The binder covers a largely helical surface of a bacterial DUF2089 domain-containing protein, where nonpolar side chains lie among charged and polar ones.

Target sequence: MARFVVRCPSCDGELRATRLGCQSCGTNLDGQFEIPALLQLSPDDLAFVTAFVRSSGSLKAMAQVLQISYPTVRNRLDEIIGRLDALEQGIARRRHEILDALEKGRLSAKEAEEALRKVGL

Starting nanobody, the first lead: EVQLVESGGGVVQPGGSLRLSCAASGSIFSLYDVAWYRQAPGKQRELVALIKSDGSTKSADSVKGRFTISRVNAKDTVYLQMNSLRPEDTALYYCYMLLNYAGLSLDYWGQGTLVTVSS

Modelled complex:
Amino acid sequence: MARFVVRCPSCDGELRATRLGCQSCGTNLDGQFEIPALLQLSPDDLAFVTAFVRSSGSLKAMAQVLQISYPTVRNRLDEIIGRLDALEQGIARRRHEILDALEKGRLSAKEAEEALRKVGL
Amino acid sequence: EVQLVESGGGVVQPGGSLRLSCAASGSIFSLYDVAWYRQAPGKQRELVALIKSDGSTKSADSVKGRFTISRVNAKDTVYLQMNSLRPEDTALYYCYMLLNYAGLSLDYWGQGTLVTVSS
Repeated sequence: MARFVVRCPSCDGELRATRLGCQSCGTNLDGQFEIPALLQLSPDDLAFVTAFVRSSGSLKAMAQVLQISYPTVRNRLDEIIGRLDALEQGIARRRHEILDALEKGRLSAKEAEEALRKVGL
Repeated sequence: EVQLVESGGGVVQPGGSLRLSCAASGSIFSLYDVAWYRQAPGKQRELVALIKSDGSTKSADSVKGRFTISRVNAKDTVYLQMNSLRPEDTALYYCYMLLNYAGLSLDYWGQGTLVTVSS
């Protein structure tokens, strides 16, 4: 079973999910599936978030479990929040650019629809 | 962006001792299993010792009783204490870290530190 990745190992480009398979019945779903911003975090960031949830949001408990200082936990949480905000702003910016191009006649309605689908409607 | 820096290698006489260190940065170190591997010239890379995130350890039979792996999570560092060194312990020693938490998996290799045991 391959490990889940969100960046291309060859060129470091963004990956898209294009096929999902049902393990019970073998049905395959082919398409362009958006990867939620949370799943685009690094494995280290995801491990931190998982510990946060498991600690019921107690940063004190996290510091004990992860064996790092409370200020380190606080700083890491703020960094992850910033990364999530940046990911969401990037999606919003790309969507805005497509809609602006449509409004200005640089894209047809069909071209804009295809571009928006690639951003992940 | 985890970075691993090994240190402590050098030249030592048979029967001597060395202590290798592997310092990590950019990770939640306590969530990693950490291992030392070695590769002698012309040979395959082999596991020397492993310390899990829960502190449990395993060692290769060839070094059992002579090498001790330990970790200090507060310093993001793993140590390999190498005693009663023999010429066959001569190799490039690599630090290896594996995230094994919550179904997440990611690994890193160090660049290696050379240990030479010669009379």

All structures, and all verdicts on whether binding rises, falls or holds, are computed rather than measured. Numbering is sequential along each chain, not by an antibody scheme.

## Design 1

Problem: True or false: compared with the current lead, G26A changes predicted binding very little.

Solution: True, so the lead stays. In CDR1, glycine has no steady contact and alanine only grazes target D44 and R76. Binder V2 and S27 gain contacts with target D44, but CDR3 contacts from L99, L104 and Y108 are lost, perhaps cancelling the benefit.

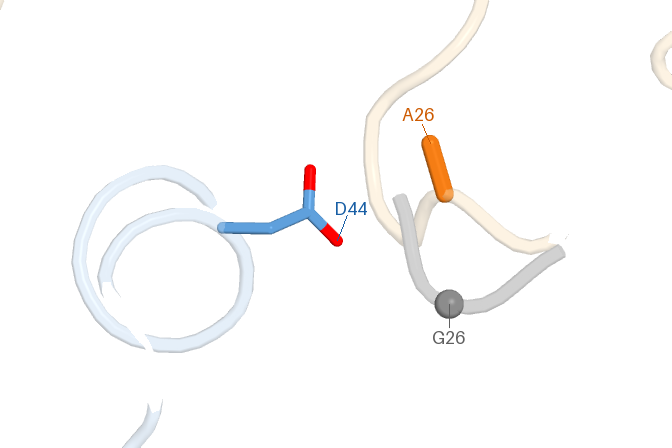
G26A near target D44, with the old side chain gray (overlaid on the new pose), the new orange and the target blue. Here and below, any dashes link polar atoms that lie close in one sampled model; the text counts only contacts that most of the models share.

## Design 2

Problem: Assume L104H is introduced. Is binding predicted to drop?

Solution: Yes, sharply. This CDR3 leucine rests against target L46 and A47, and the variant cannot be placed reliably. Polar histidine probably suits that nonpolar patch poorly.

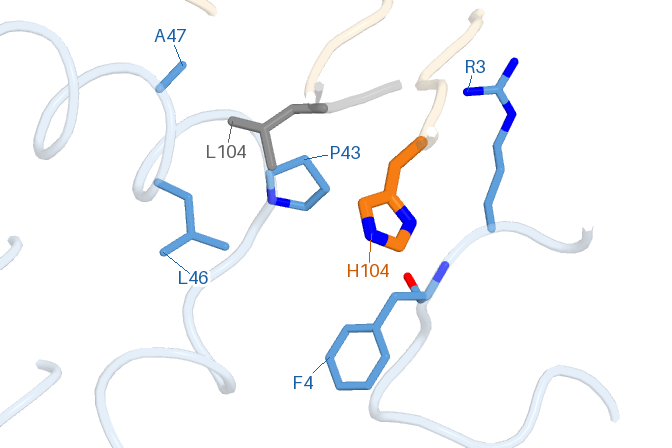
L104H laid onto the earlier pose, near target P43, L46 and A47.

## Design 3

Problem: Which better describes L31F+L104I+Y108F: a stronger predicted binder than the current lead, or a weaker one?

Solution: A weaker one. In the lead, L31 meets target L66, L104 meets target L46 and A47, and Y108 hydrogen-bonds to target D44. The phenylalanines add bulk at 31 and remove a hydroxyl at 108, but with no dependable pose, the cause stays open.

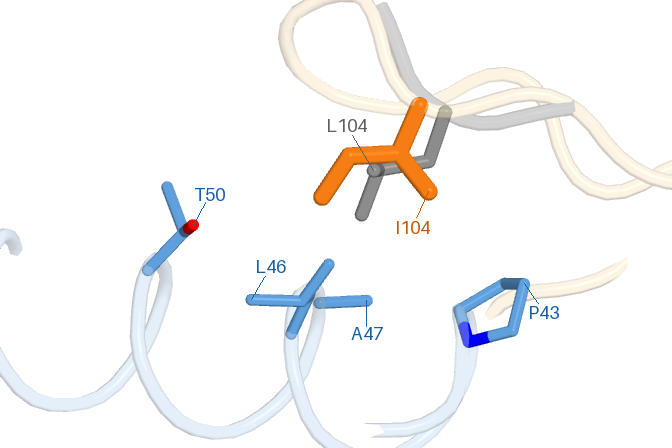
L104I beside target P43, L46, A47 and T50.

## Design 4

Problem: Rate L31I+S105I+L106G for predicted binding: helps, hurts, or neutral?

Solution: Neutral, and the lead stays. Binder positions 31 and 106 keep only faint contact with target L66 and P43, respectively, while 105 trades a hydrogen bond to target R3 for packing against target M1. Target D44 loses its bond to binder Y108 but gains one to the binder's I28 backbone. These changes may balance.

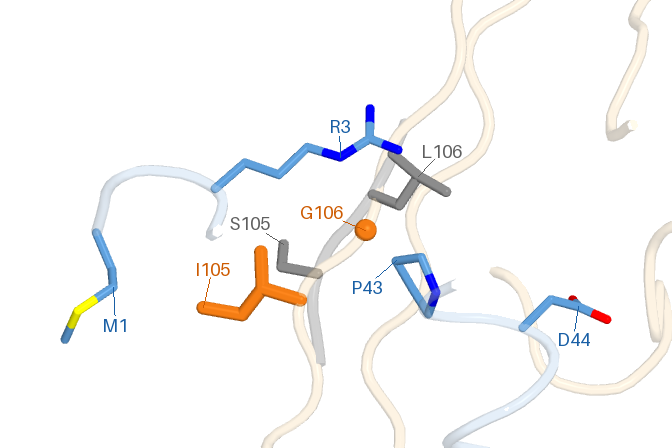
S105I+L106G near target M1, R3 and P43.

## Design 5

Problem: In your opinion, does S30H push predicted affinity up or down?

Solution: Far down. Binder S30 hydrogen-bonds to the backbone of target L66 and lies against target Q67. The variant has no trustworthy pose; a ring may not fit where a small hydroxyl reaches the backbone.

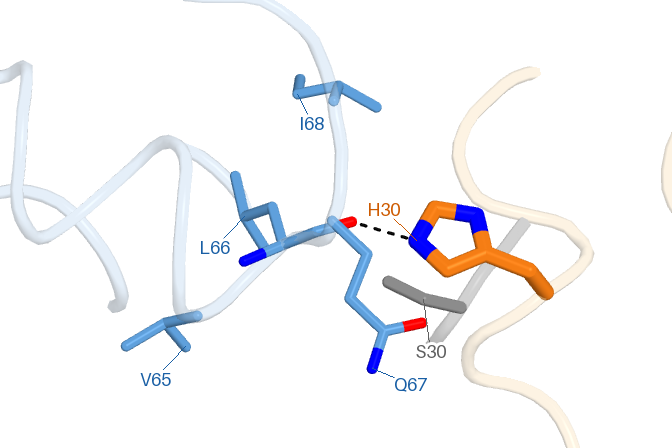
S30H beside target V65, L66, Q67 and I68.

## Design 6

Problem: True or false: Y101K changes the current lead's predicted binding very little.

Solution: False; predicted binding deteriorates greatly. This CDR3 tyrosine covers target A47 and T50 and hydrogen-bonds to target R54. The variant's placement is uncertain, but lysine lacks the broad ring, and its positive charge may repel that arginine.

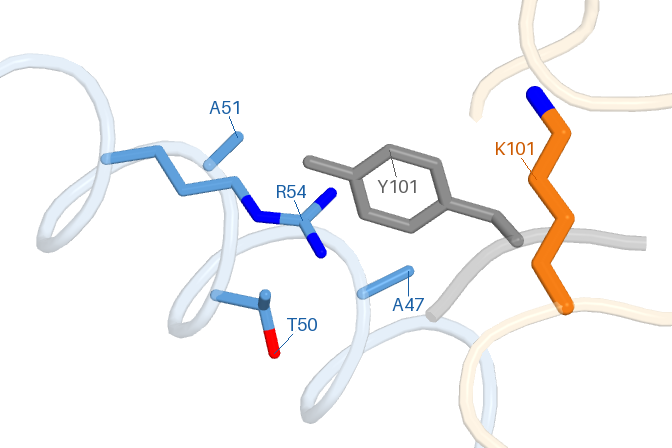
Y101K laid onto the earlier pose, near target A47, T50 and R54.

## Design 7

Problem: Assume Y101L+A102W+L104W is introduced. Is binding predicted to drop?

Solution: Yes, steeply, and no reliable pose emerges. Leucine cannot make tyrosine's bond to target R54. The tryptophans may also crowd the helix, where binder A102 meets target T50 and binder L104 meets target L46 and A47. These effects cannot be separated.

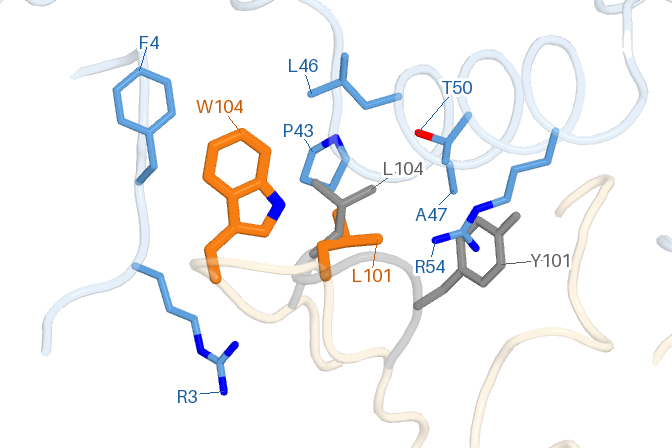
Y101L+L104W laid onto the earlier pose, near target L46, A47, T50 and R54.

## Design 8

Problem: Is the Y32W variant better described as a stronger or a weaker predicted binder than the current lead?

Solution: A much weaker one. In CDR1, Y32 hydrogen-bonds to target D44. Tryptophan can also donate a hydrogen bond, but its larger ring probably misplaces the donor. No dependable structure confirms this.

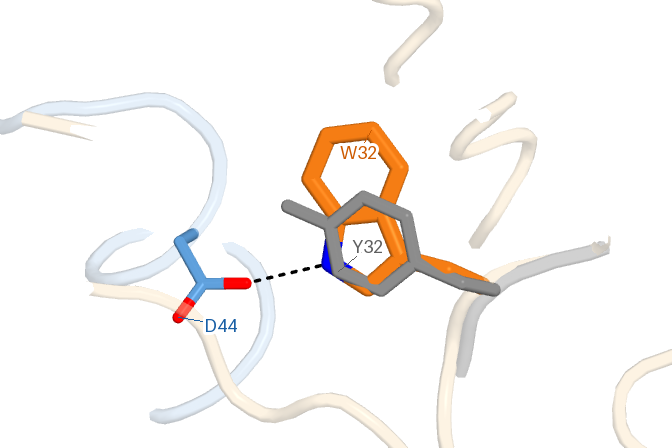
Y32W beside target D44.

## Design 9

Problem: Rate L106I for predicted binding: helps, hurts, or neutral?

Solution: It helps, and this design replaces the starting nanobody as the current lead. Both CDR3 side chains sit against target P43, so the contacts do not explain the gain.

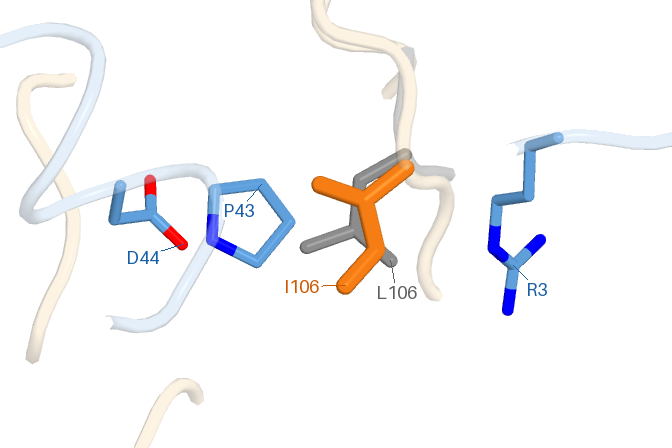
L106I near target R3, P43 and D44.

## Design 10

Problem: Would you say L104Y+I106A pushes predicted affinity up or down?

Solution: Up, and both mutations carry forward. Tyrosine keeps the packing against target L46 and A47 and adds a hydrogen bond to target T50, while alanine still reaches target P43. Target D44 gains a bond to the binder's I28 backbone and packing from binder Y32, but loses its bond to binder Y108. A ring that both packs and bonds plausibly helps, though neither mutation is tested alone.

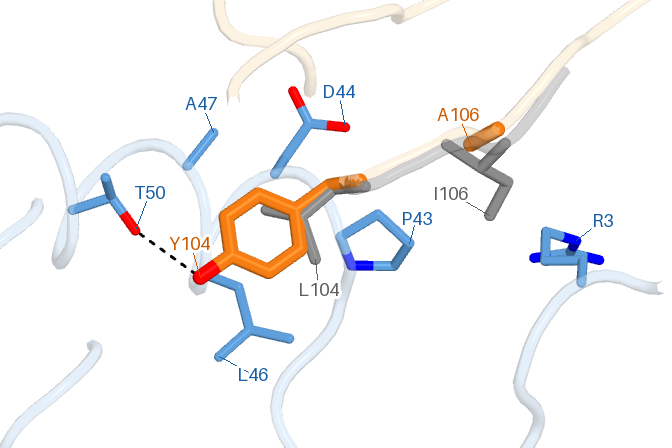
L104Y+I106A near target P43, L46, A47 and T50.

## Design 11

Problem: True or false: compared with the current lead, Y101F+Y104F changes predicted binding very little.

Solution: False; predicted binding deteriorates. Removing the hydroxyls removes the bonds to target R54 and T50. Binder F101 still covers target A47 and T50, while binder F104 keeps target L46 but loses A47. The missing bonds probably matter, although either mutation could dominate.

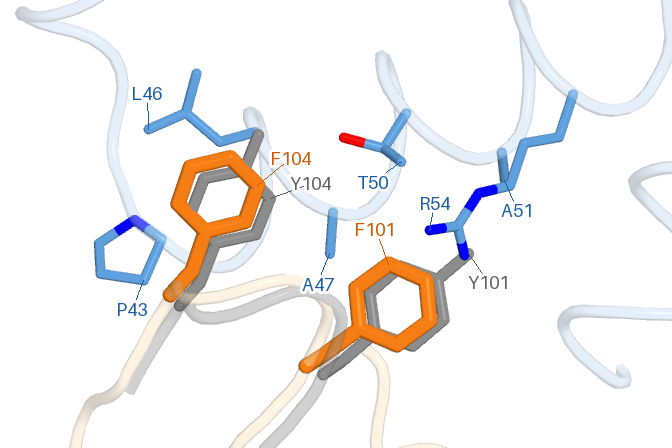
Y101F+Y104F near target L46, A47, T50 and R54.

## Design 12

Problem: Assume I28L+Y32S+Y104N is introduced. Is binding predicted to drop?

Solution: Yes, heavily, with no credible pose. In the lead, I28 lies against target F48 and L66, Y32 bonds to target D44, and Y104 covers target L46 and A47. Leucine reshapes the first contact, serine may be too short for the second, and asparagine too polar for the third.

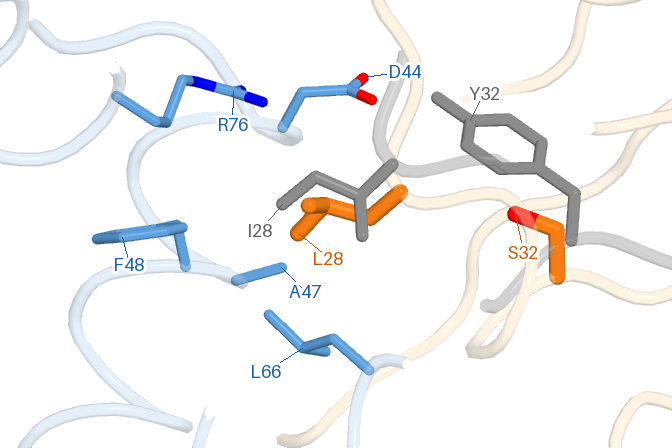
I28L+Y32S near target D44, F48 and L66.

## Design 13

Problem: Which better describes S30G+Y32I+Y108S: a stronger predicted binder than the current lead, or a weaker one?

Solution: A far weaker one, whose position is unresolved. Binder S30 and Y32 lose the hydroxyls suited to bonding with the target's L66 backbone and D44. Binder Y108 only brushes target D44 in the lead, making the other mutations likelier, though unproven, causes.

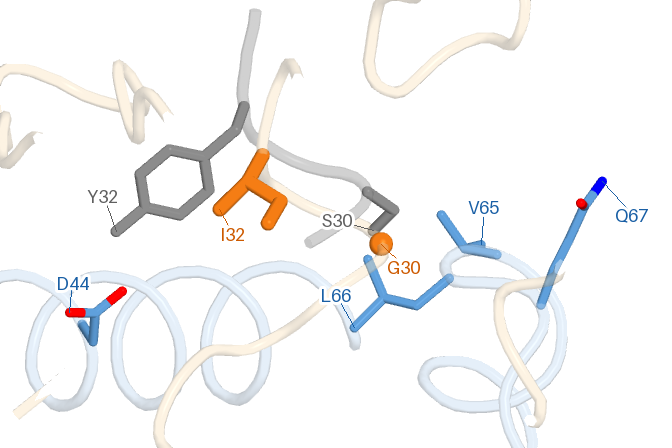
S30G+Y32I near target D44, L66 and Q67.

## Design 14

Problem: Rate G26A+I28V+Y104I for predicted binding: helps, hurts, or neutral?

Solution: It helps, giving a new lead. Binder A26 turns a glancing contact into a backbone hydrogen bond with target R76. Valine keeps target F48 and L66 and adds A47, but loses the backbone bond to target D44, which binder S27 and V2 now engage. Isoleucine gives up the bond to target T50 and spans target P43, L46 and A47.

G26A is neutral alone on the starting nanobody, so the gain may come from the reshaped nonpolar packing or from the combination.

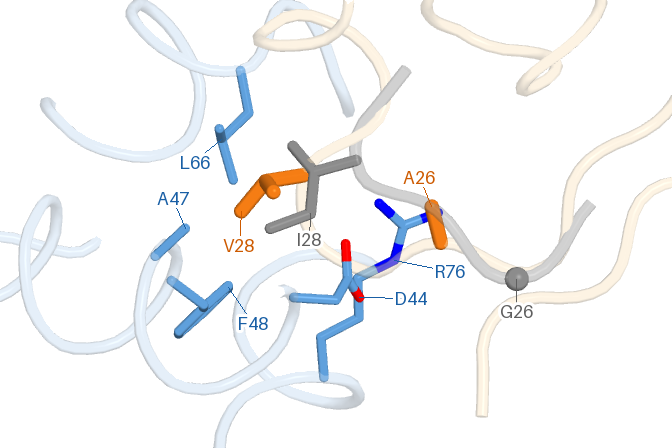
G26A+I28V near target D44, A47, F48, L66 and R76.

## Design 15

Problem: In your view, does V28S push predicted affinity up or down?

Solution: Down, by a wide margin. Valine nestles against target A47, F48 and L66, whereas serine finds no lasting contact. The binder shifts, and its A26 loses the bond to target R76. A nonpolar side chain here appears to anchor CDR1.

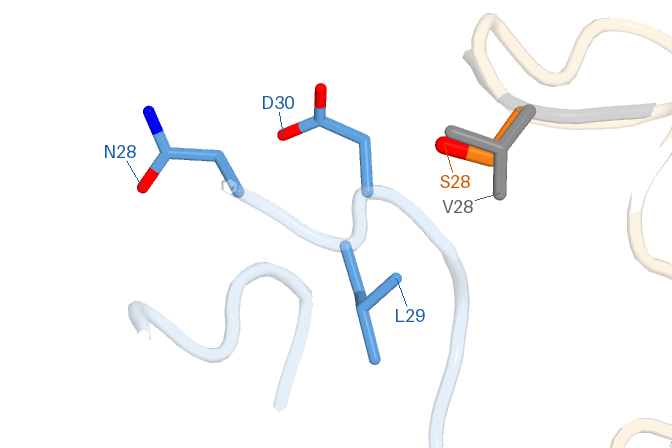
V28S near target N28, L29 and D30, with the old binder laid onto the new pose.

## Design 16

Problem: True or false: compared with the current lead, I104L changes predicted binding very little.

Solution: True, so isoleucine stays. Leucine keeps target L46 and A47 but loses P43, and binder Y101 loses packing against target A51 and R54. Either isomer seems to cover the nonpolar patch adequately.

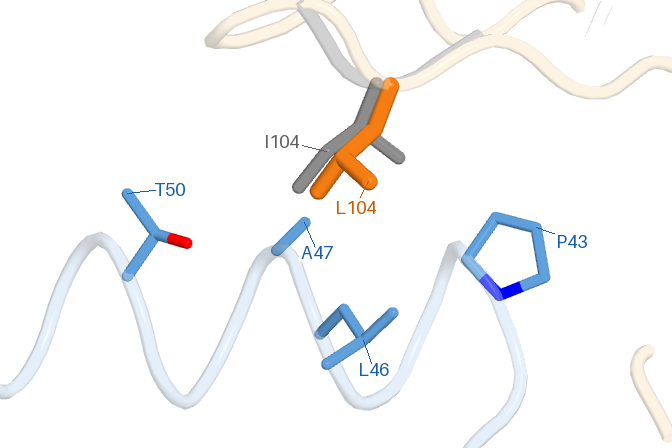
I104L beside target P43, L46, A47 and T50.

## What the predictions favor

Design 14 is best overall, carrying G26A+I28V+L104I+L106A relative to the start. It is predicted to bind far better, and its modelled interface is moderately confident.

Final sequence: EVQLVESGGGVVQPGGSLRLSCAASASVFSLYDVAWYRQAPGKQRELVALIKSDGSTKSADSVKGRFTISRVNAKDTVYLQMNSLRPEDTALYYCYMLLNYAGISADYWGQGTLVTVSS

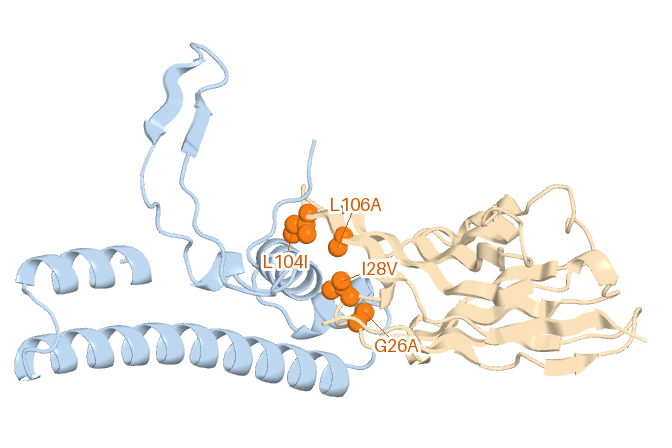
The final complex, with the target pale blue, the binder pale orange and the mutated side chains as orange spheres.

In CDR1, the predictions favor a branched nonpolar residue at 28 against target F48 and L66, serine at 30 for the target's L66 backbone, and tyrosine at 32 for target D44.

In CDR3, they favor tyrosine at 101, lying along the helix and bonding to target R54. Binder position 104 needs nonpolar surface for target L46 and A47, which isoleucine, leucine or tyrosine can supply. Binder position 106, beside target P43, seems more tolerant: isoleucine and alanine both appear in improved designs.

On the binder, the predictions argue against serine at 28, histidine at 30 or 104, tryptophan at 32, lysine at 101, and stripping the hydroxyls from Y101 and Y104 together.